The target is an HTH hxlR-type domain-containing protein from the Bacteroidota/Chlorobiota group.

Target sequence: MKKKVFIDQKPLHCPSQLRAIHDTMDILSGKWKITIIGCLSFGDKRFMDLMREVKGIGSKMLSKELHELEINGLISRTVQPTKPVTVEYALTAYGKTLRPILWEMADWGQHHRVKVKATFNGEVDNG

Starting antibody Fv, numbered sequentially along each chain: VH: QVQLQQSGPRLVRPSQTLSLTCAISGDSSSSSTDYWSWIRQSPSRGLEWLGRTRLRRSIVNYYAVSVKSRITVNPDTSRNQFTLQLNSVTPEDTALYYCARAVGIDFALPVFDYWGQGTLVTVSS VL: QSALTQPASVSGSPGQSITISCTGTSSDFGGFFVASWYQQHPDKAPKVLLYDNNERASGVSSRFSGSKSGNTASLTISGLQAEDQADYHCSSVTPSLLHVFGGGTKLTVL

The predicted pose of the binder on its target:
Amino acid sequence: MKKKVFIDQKPLHCPSQLRAIHDTMDILSGKWKITIIGCLSFGDKRFMDLMREVKGIGSKMLSKELHELEINGLISRTVQPTKPVTVEYALTAYGKTLRPILWEMADWGQHHRVKVKATFNGEVDNG
Amino acid sequence: QVQLQQSGPRLVRPSQTLSLTCAISGDSSSSSTDYWSWIRQSPSRGLEWLGRTRLRRSIVNYYAVSVKSRITVNPDTSRNQFTLQLNSVTPEDTALYYCARAVGIDFALPVFDYWGQGTLVTVSS
Amino acid sequence: QSALTQPASVSGSPGQSITISCTGTSSDFGGFFVASWYQQHPDKAPKVLLYDNNERASGVSSRFSGSKSGNTASLTISGLQAEDQADYHCSSVTPSLLHVFGGGTKLTVL
């Protein structure tokens, strides 16, 4: 049985909460890591799949970002027994624990986009 | 364990508003991270997700494009329940309506793990 | 129409294996298709079988398995039993964070 995070059941001190947020940003900071993790949340991907899906990334940068994510234990790299041989990247079990966080960030970001658009155009929130 | 109990009228006239309530009970009903949805089912369209809310931190609700102009899903945190309002109904809104909880099992994208008993709503003159 | 395409019906005999497909379009999902599967017996609410393409929900028999290739997911039921006769629904979440269901597949066990 997988242990659930119990933040809601045990209050945290403000300094402890800020330190925990900072620890998260130490891993997720930068332009690309969040997007790569987001793409891998939809299944295993080859290097060229990620090049296509992570808009604007160059191959040297993607290789660097994947290496850093692998070192942090967030993704795994698997050589597949295909012809020709292919390499696939996947979220590890630990990396998958970031999916709910990304969902929350996306939800907030969608709300923010709606708010900014309404302010600019004077339009009502679309729902 | 979570239990969802639905209530509301089963017959609605065309052009009126369909209103249903889903009452939540059980030990995990107070989680701020769960999503609460309305889903309907008809022979012609199968299962159709309509929209969702969060009980405690709902800033913006998400609605299916097909009903977006007519639907409101409202949380009621004090009564641990949420409601569906679907305006300007037509006979095409006749369906079996469910409320459901969405949760990310093992941190996956959300799935609907608990469902209400279902309410067959008929829209007819 | 449904955003996800399933066959309307499939059938099999006890002991056989059957597979139900579920396809999303590239325009709706791009490379971001992840499937879940629900079983629904008559007069009952759907019950989750699989999530994250191939992970079984708690209490689901190992006779149920899943796979995905591109934007097509498959549910396979091996060792078919009479109690497997039900409707089967696939579901996903779009990149816009909207839930979608397939049209459903009626499985008949002969």

All structures and effects below are computed predictions, with no experimental testing behind them.

Heavy Ala108Gly/light Leu97Gly ranks worse than the starting sequence. Light Leu97 in CDR-L3 rests against target Trp103 and Ala106, while heavy Ala108 in CDR-H3 just grazes target Arg99. Two glycines remove nonpolar surface and may loosen both loops, but the mutant cannot be placed reliably on the target, so that is only an inference.

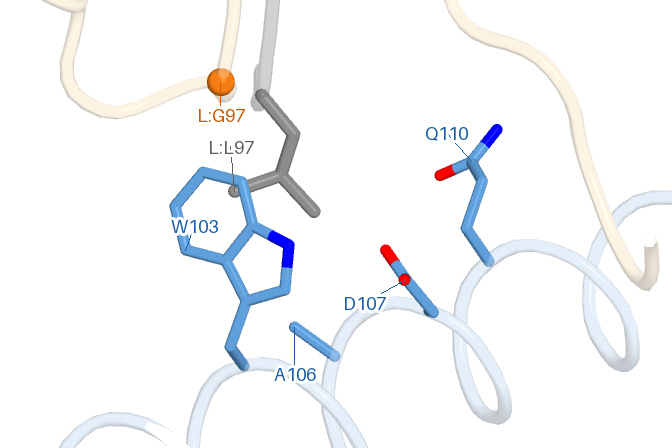
Light Leu97Gly near target Trp103, Ala106, Asp107 and Gln110, with the old side chain in gray, the new one in orange and target residues in blue. Dashes in these pictures mark polar contacts in a single prediction; the text counts only contacts that most of the models share.

With heavy Arg54Asn/Ala108Val, again made from the starting sequence, predicted binding is weaker. Heavy Arg54 in CDR-H2 forms a salt bridge with target Glu104, which a short, neutral asparagine cannot reproduce. Valine also adds bulk near target Arg99. No dependable pose emerges, and either mutation could be responsible.

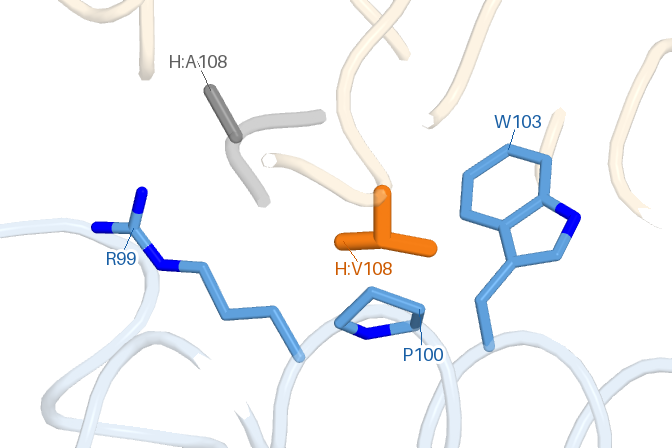
Heavy Ala108Val, overlaid on the parent pose, with target Arg99, Pro100 and Trp103.

Heavy Ser58Phe/Gly104Phe is predicted to improve binding greatly, and this mutant becomes the parent sequence. Neither original residue has a stable contact. Heavy Phe58 in CDR-H2 now lies against target Asp107, Trp108 and His111, and heavy Phe104 in CDR-H3 covers target Pro100 and Trp103. Both plausibly help by burying ring-rich helical surface, though their shares cannot be separated. Nearby, heavy Arg57 gains a salt bridge to target Glu104, and heavy Val60 moves from target His111 to Asp107 and Gln110.

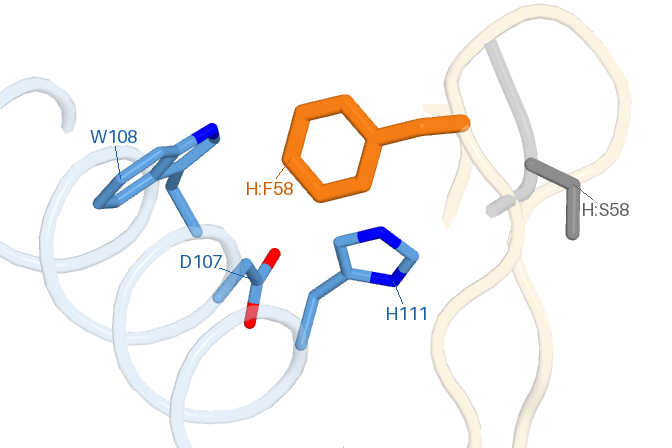
Heavy Ser58Phe with target Asp107, Trp108 and His111.

Computed binding goes down sharply with heavy Arg54Asn/Phe58Leu. In the parent sequence, heavy Arg54 pairs with both target Glu104 and Asp107, next to the patch covered by heavy Phe58. Neither replacement holds a contact, and the binder shifts on the target. Leucine is hydrophobic but may be a poor substitute for a flat ring here, although the lost charge could also account for the drop.

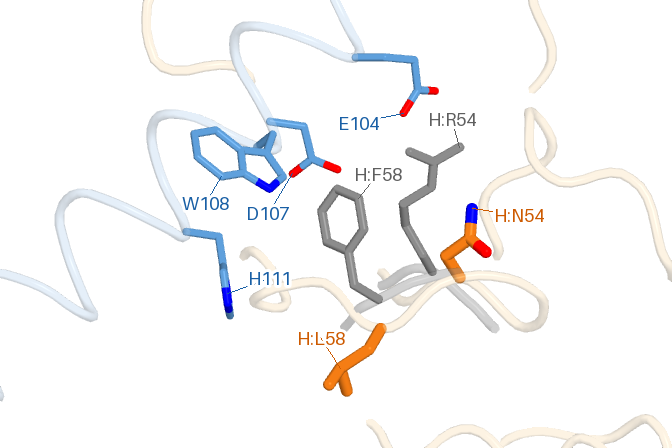
Heavy Arg54Asn/Phe58Leu with target Glu104, Asp107, Trp108 and His111.

Light Pro95Ala ranks worse and is not kept. This CDR-L3 proline only brushes target Phe42, and alanine has no consistent contact. So small a difference hardly explains the result; proline may also help shape the loop.

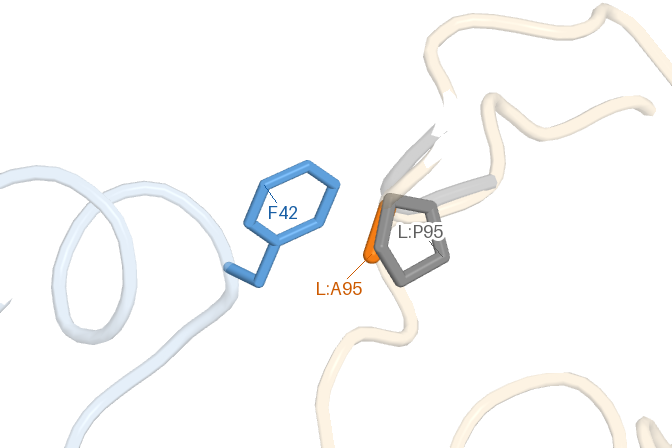
Light Pro95Ala beside target Phe42.

For heavy Pro110Ile/light Phe32Gly, predicted binding is much weaker. Heavy Pro110 sits against target Trp103, and light Phe32 in CDR-L1 touches target Cys39, Phe42, Lys45 and Glu53. The mutant has no reliable pose to inspect. Removing a proline from one loop and adding a glycine to another could make both less ordered.

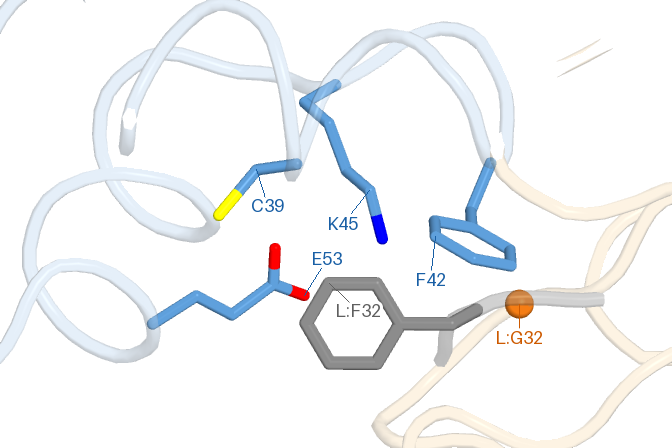
Light Phe32Gly, overlaid on the parent pose, with target Cys39, Phe42, Lys45 and Glu53.

Heavy Arg57Asn/Pro110Leu is predicted to impair binding. The salt bridge from heavy Arg57 to target Glu104 dwindles to a marginal contact, whereas leucine still meets target Trp103 as proline did. The lost charge pair is the visible explanation, but a cost to CDR-H3 geometry is also possible.

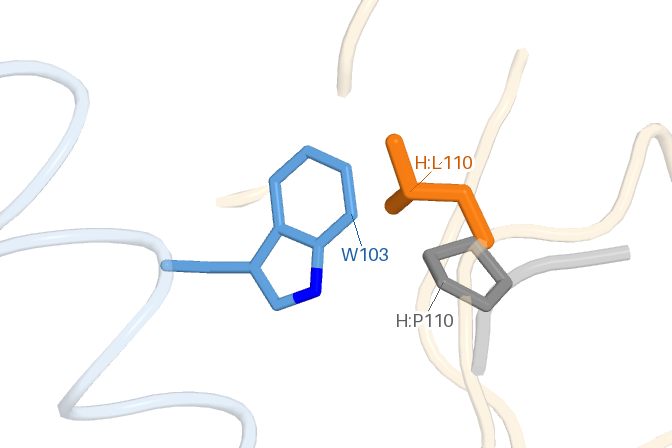
Heavy Pro110Leu beside target Trp103.

With light Phe32Ser, computed binding goes up, and the mutation joins the parent sequence. The ring's contacts with target Cys39, Phe42, Lys45 and Glu53 give way to a serine that sits against target Gly43 and hydrogen-bonds to the backbone of Asp44. A small hydroxyl seems to suit this target loop better than a bulky ring. The neighbours may also settle more closely, since light Val93 now reaches target Phe42 and heavy Leu109 reaches target Arg99.

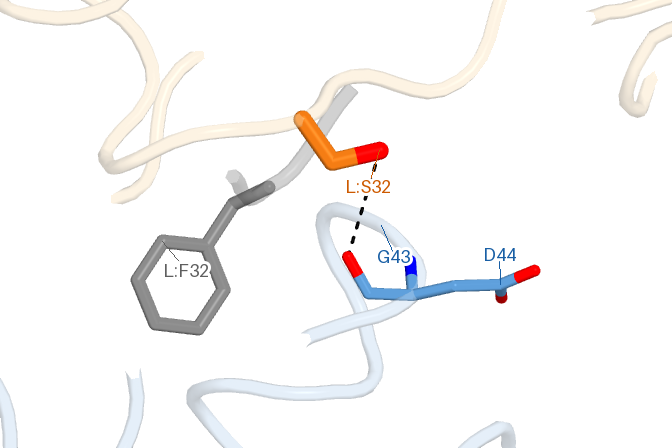
Light Phe32Ser with target Gly43 and Asp44, the earlier binder overlaid on the new pose.

Heavy Phe58Ser/Phe104Gly ranks far worse, so both phenylalanines stay. Restoring the small residues removes their packing against target Asp107, Trp108 and His111 at one site and Pro100 and Trp103 at the other. Heavy Ile59 picks up target Asp107 and His111, apparently without making up the loss. The aromatic pair therefore matters with either serine or phenylalanine at light position 32.

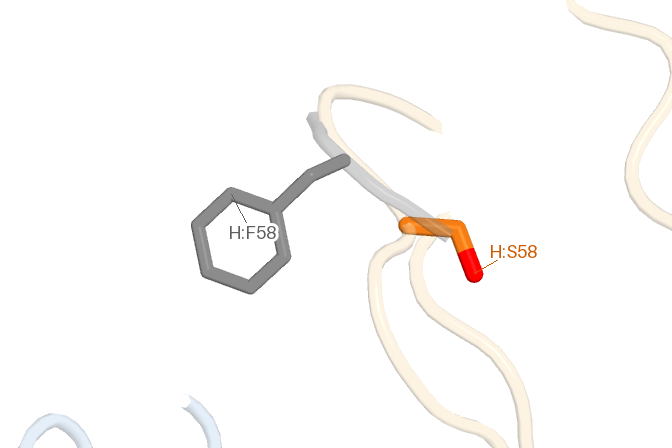
Heavy Phe58Ser, the earlier binder overlaid on the new pose, with no target residue near enough to draw.

Predicted binding is far weaker for heavy Arg54His/light Asp28Glu. Histidine is shorter than arginine and mostly uncharged, and the salt bridges to target Glu104 and Asp107 disappear. Heavy Phe58 also comes away from target Asp107 and Trp108. Light residue 28 has no stable target contact in either form, which makes the heavy mutation the likelier cause.

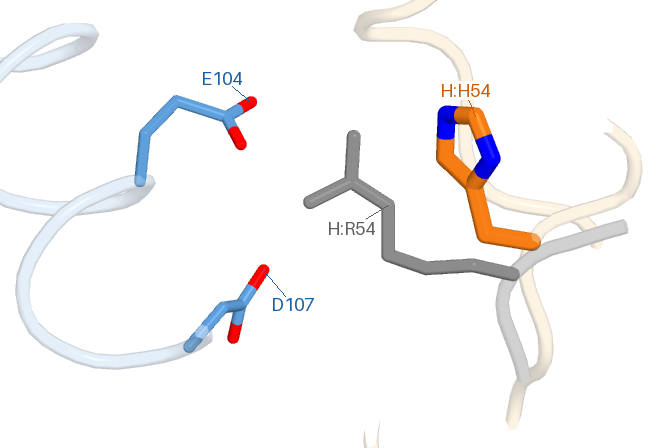
Heavy Arg54His with target Glu104 and Asp107.

Heavy Phe107Gly/light Ser32Phe brings computed binding down. Heavy Phe107 lies across target Lys96, Thr97 and Pro100, whereas glycine offers only a backbone hydrogen bond to target Arg99. Light Phe32 returns to target Cys39, Phe42 and Glu53, giving up the serine's bond to the target loop. Phenylalanine has already ranked below serine there, so the separate cost of losing heavy Phe107 is unclear.

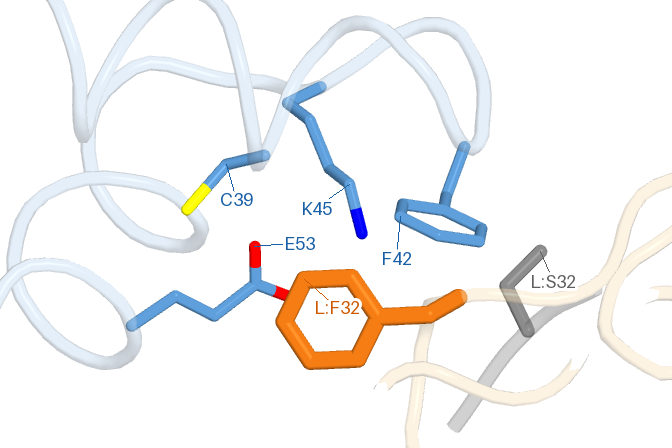
Light Ser32Phe with target Cys39, Phe42, Lys45 and Glu53, the earlier binder overlaid on the new pose.

The heavy Val60His mutant ranks worse. Valine fits against target Asp107 and Gln110, while histidine contacts target Gln110 and His111. Farther away, heavy Leu109 loses target Arg99 and light Val93 loses target Phe42. The larger, more polar side chain may disturb how the whole Fv sits.

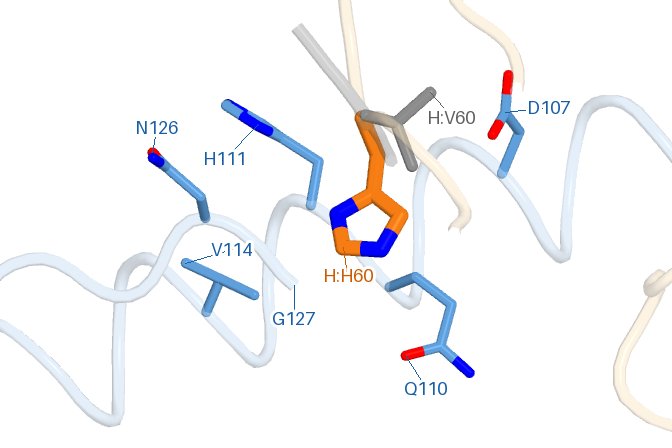
Heavy Val60His with nearby target residues, including Asp107, Gln110 and His111.

Heavy Ala108Gly/light Pro95Met gives stronger predicted binding, and both mutations enter the parent sequence. Methionine keeps the proline's contact with target Phe42 and extends to Glu53, a reach that alanine at this position lacks. Heavy residue 108 only skims target Arg99 before and after. The added packing is an appealing explanation, but glycine could equally help by letting CDR-H3 relax.

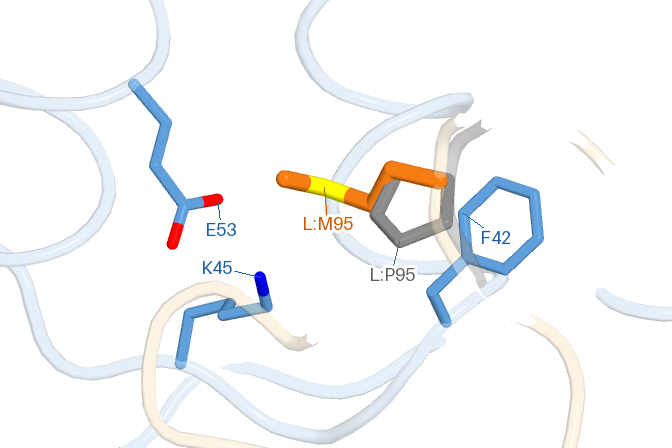
Light Pro95Met with target Phe42, Lys45 and Glu53.

Heavy Tyr35His/Arg54Ala is predicted to impair binding severely. Heavy Tyr35 in CDR-H1 touches target Trp103 and Asp107 and hydrogen-bonds to the latter; histidine keeps only the tryptophan contact. Alanine loses the salt bridges to target Glu104 and Asp107. Heavy Arg56 takes over both acids, yet heavy Arg57 loses its bridge and heavy Phe58 loses target Asp107 and Trp108. This suggests that the placement of the positive charge matters as well as its presence.

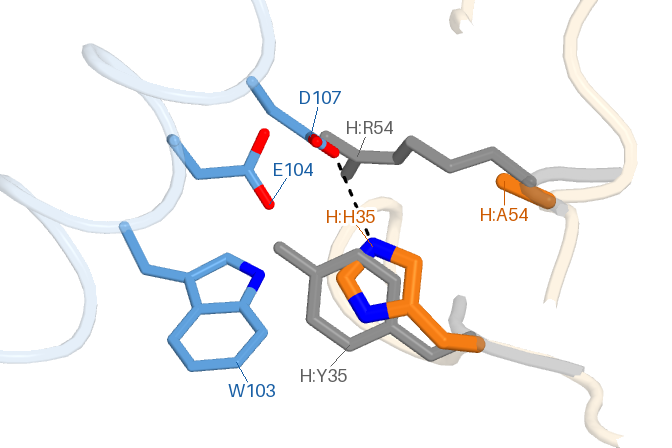
Heavy Tyr35His/Arg54Ala with target Trp103, Glu104 and Asp107.

With light Met95Pro/Leu97Gly, computed binding is essentially unchanged, and the parent sequence is retained. Proline keeps target Phe42 but not Glu53, and glycine trades the leucine's packing on target Phe42 and Trp103 for a faint touch of Trp103. Heavy Arg52 gains contact with that tryptophan, but the contacts do not clearly explain the tolerance. This mutant carries both heavy Gly108 and light Gly97, the pair that ranks worse in the starting sequence, so their effect appears to depend on the rest of the interface.

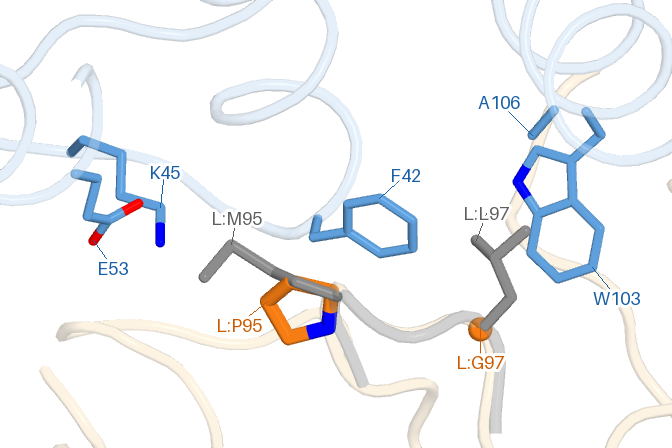
Light Met95Pro/Leu97Gly with target Phe42, Lys45, Glu53, Trp103 and Ala106.

The best design overall combines heavy Ser58Phe/Gly104Phe/Ala108Gly with light Phe32Ser/Pro95Met. It ranks far better than the start, and its interface is predicted with confidence.

Final sequence: VH: QVQLQQSGPRLVRPSQTLSLTCAISGDSSSSSTDYWSWIRQSPSRGLEWLGRTRLRRFIVNYYAVSVKSRITVNPDTSRNQFTLQLNSVTPEDTALYYCARAVFIDFGLPVFDYWGQGTLVTVSS VL: QSALTQPASVSGSPGQSITISCTGTSSDFGGSFVASWYQQHPDKAPKVLLYDNNERASGVSSRFSGSKSGNTASLTISGLQAEDQADYHCSSVTMSLLHVFGGGTKLTVL

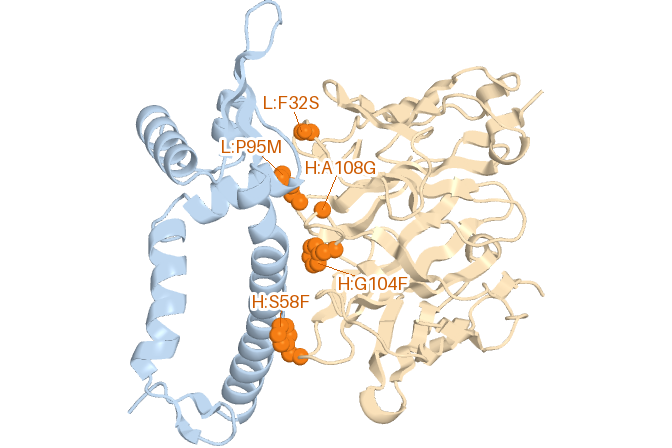
The whole final complex, with the target in pale blue, the binder in pale orange and side chains that differ from the start as orange spheres.

Against this target, the predictions favor aromatic cover of the helical surface from Pro100 to His111, supplied by phenylalanines at heavy 58 and 104 together. They also favor arginines facing target Glu104 and Asp107. Every mutant that replaces heavy Arg54 or Arg57 ranks worse, although each carries a second mutation. Heavy Tyr35, Phe107 and Pro110 look worth keeping on similarly paired evidence, and compact valine is preferred to histidine at heavy 60.

On the light chain, the predictions favor a small hydrogen-bonding residue at 32, facing the target loop at Gly43 and Asp44. Light 95 can meet target Phe42 with methionine or proline, and light Leu97 appears less critical once the other contacts are in place. The changes to avoid are shrinking the heavy aromatic pair, neutralizing those CDR-H2 arginines, putting a bulky ring at light 32 and trimming light 95 to alanine.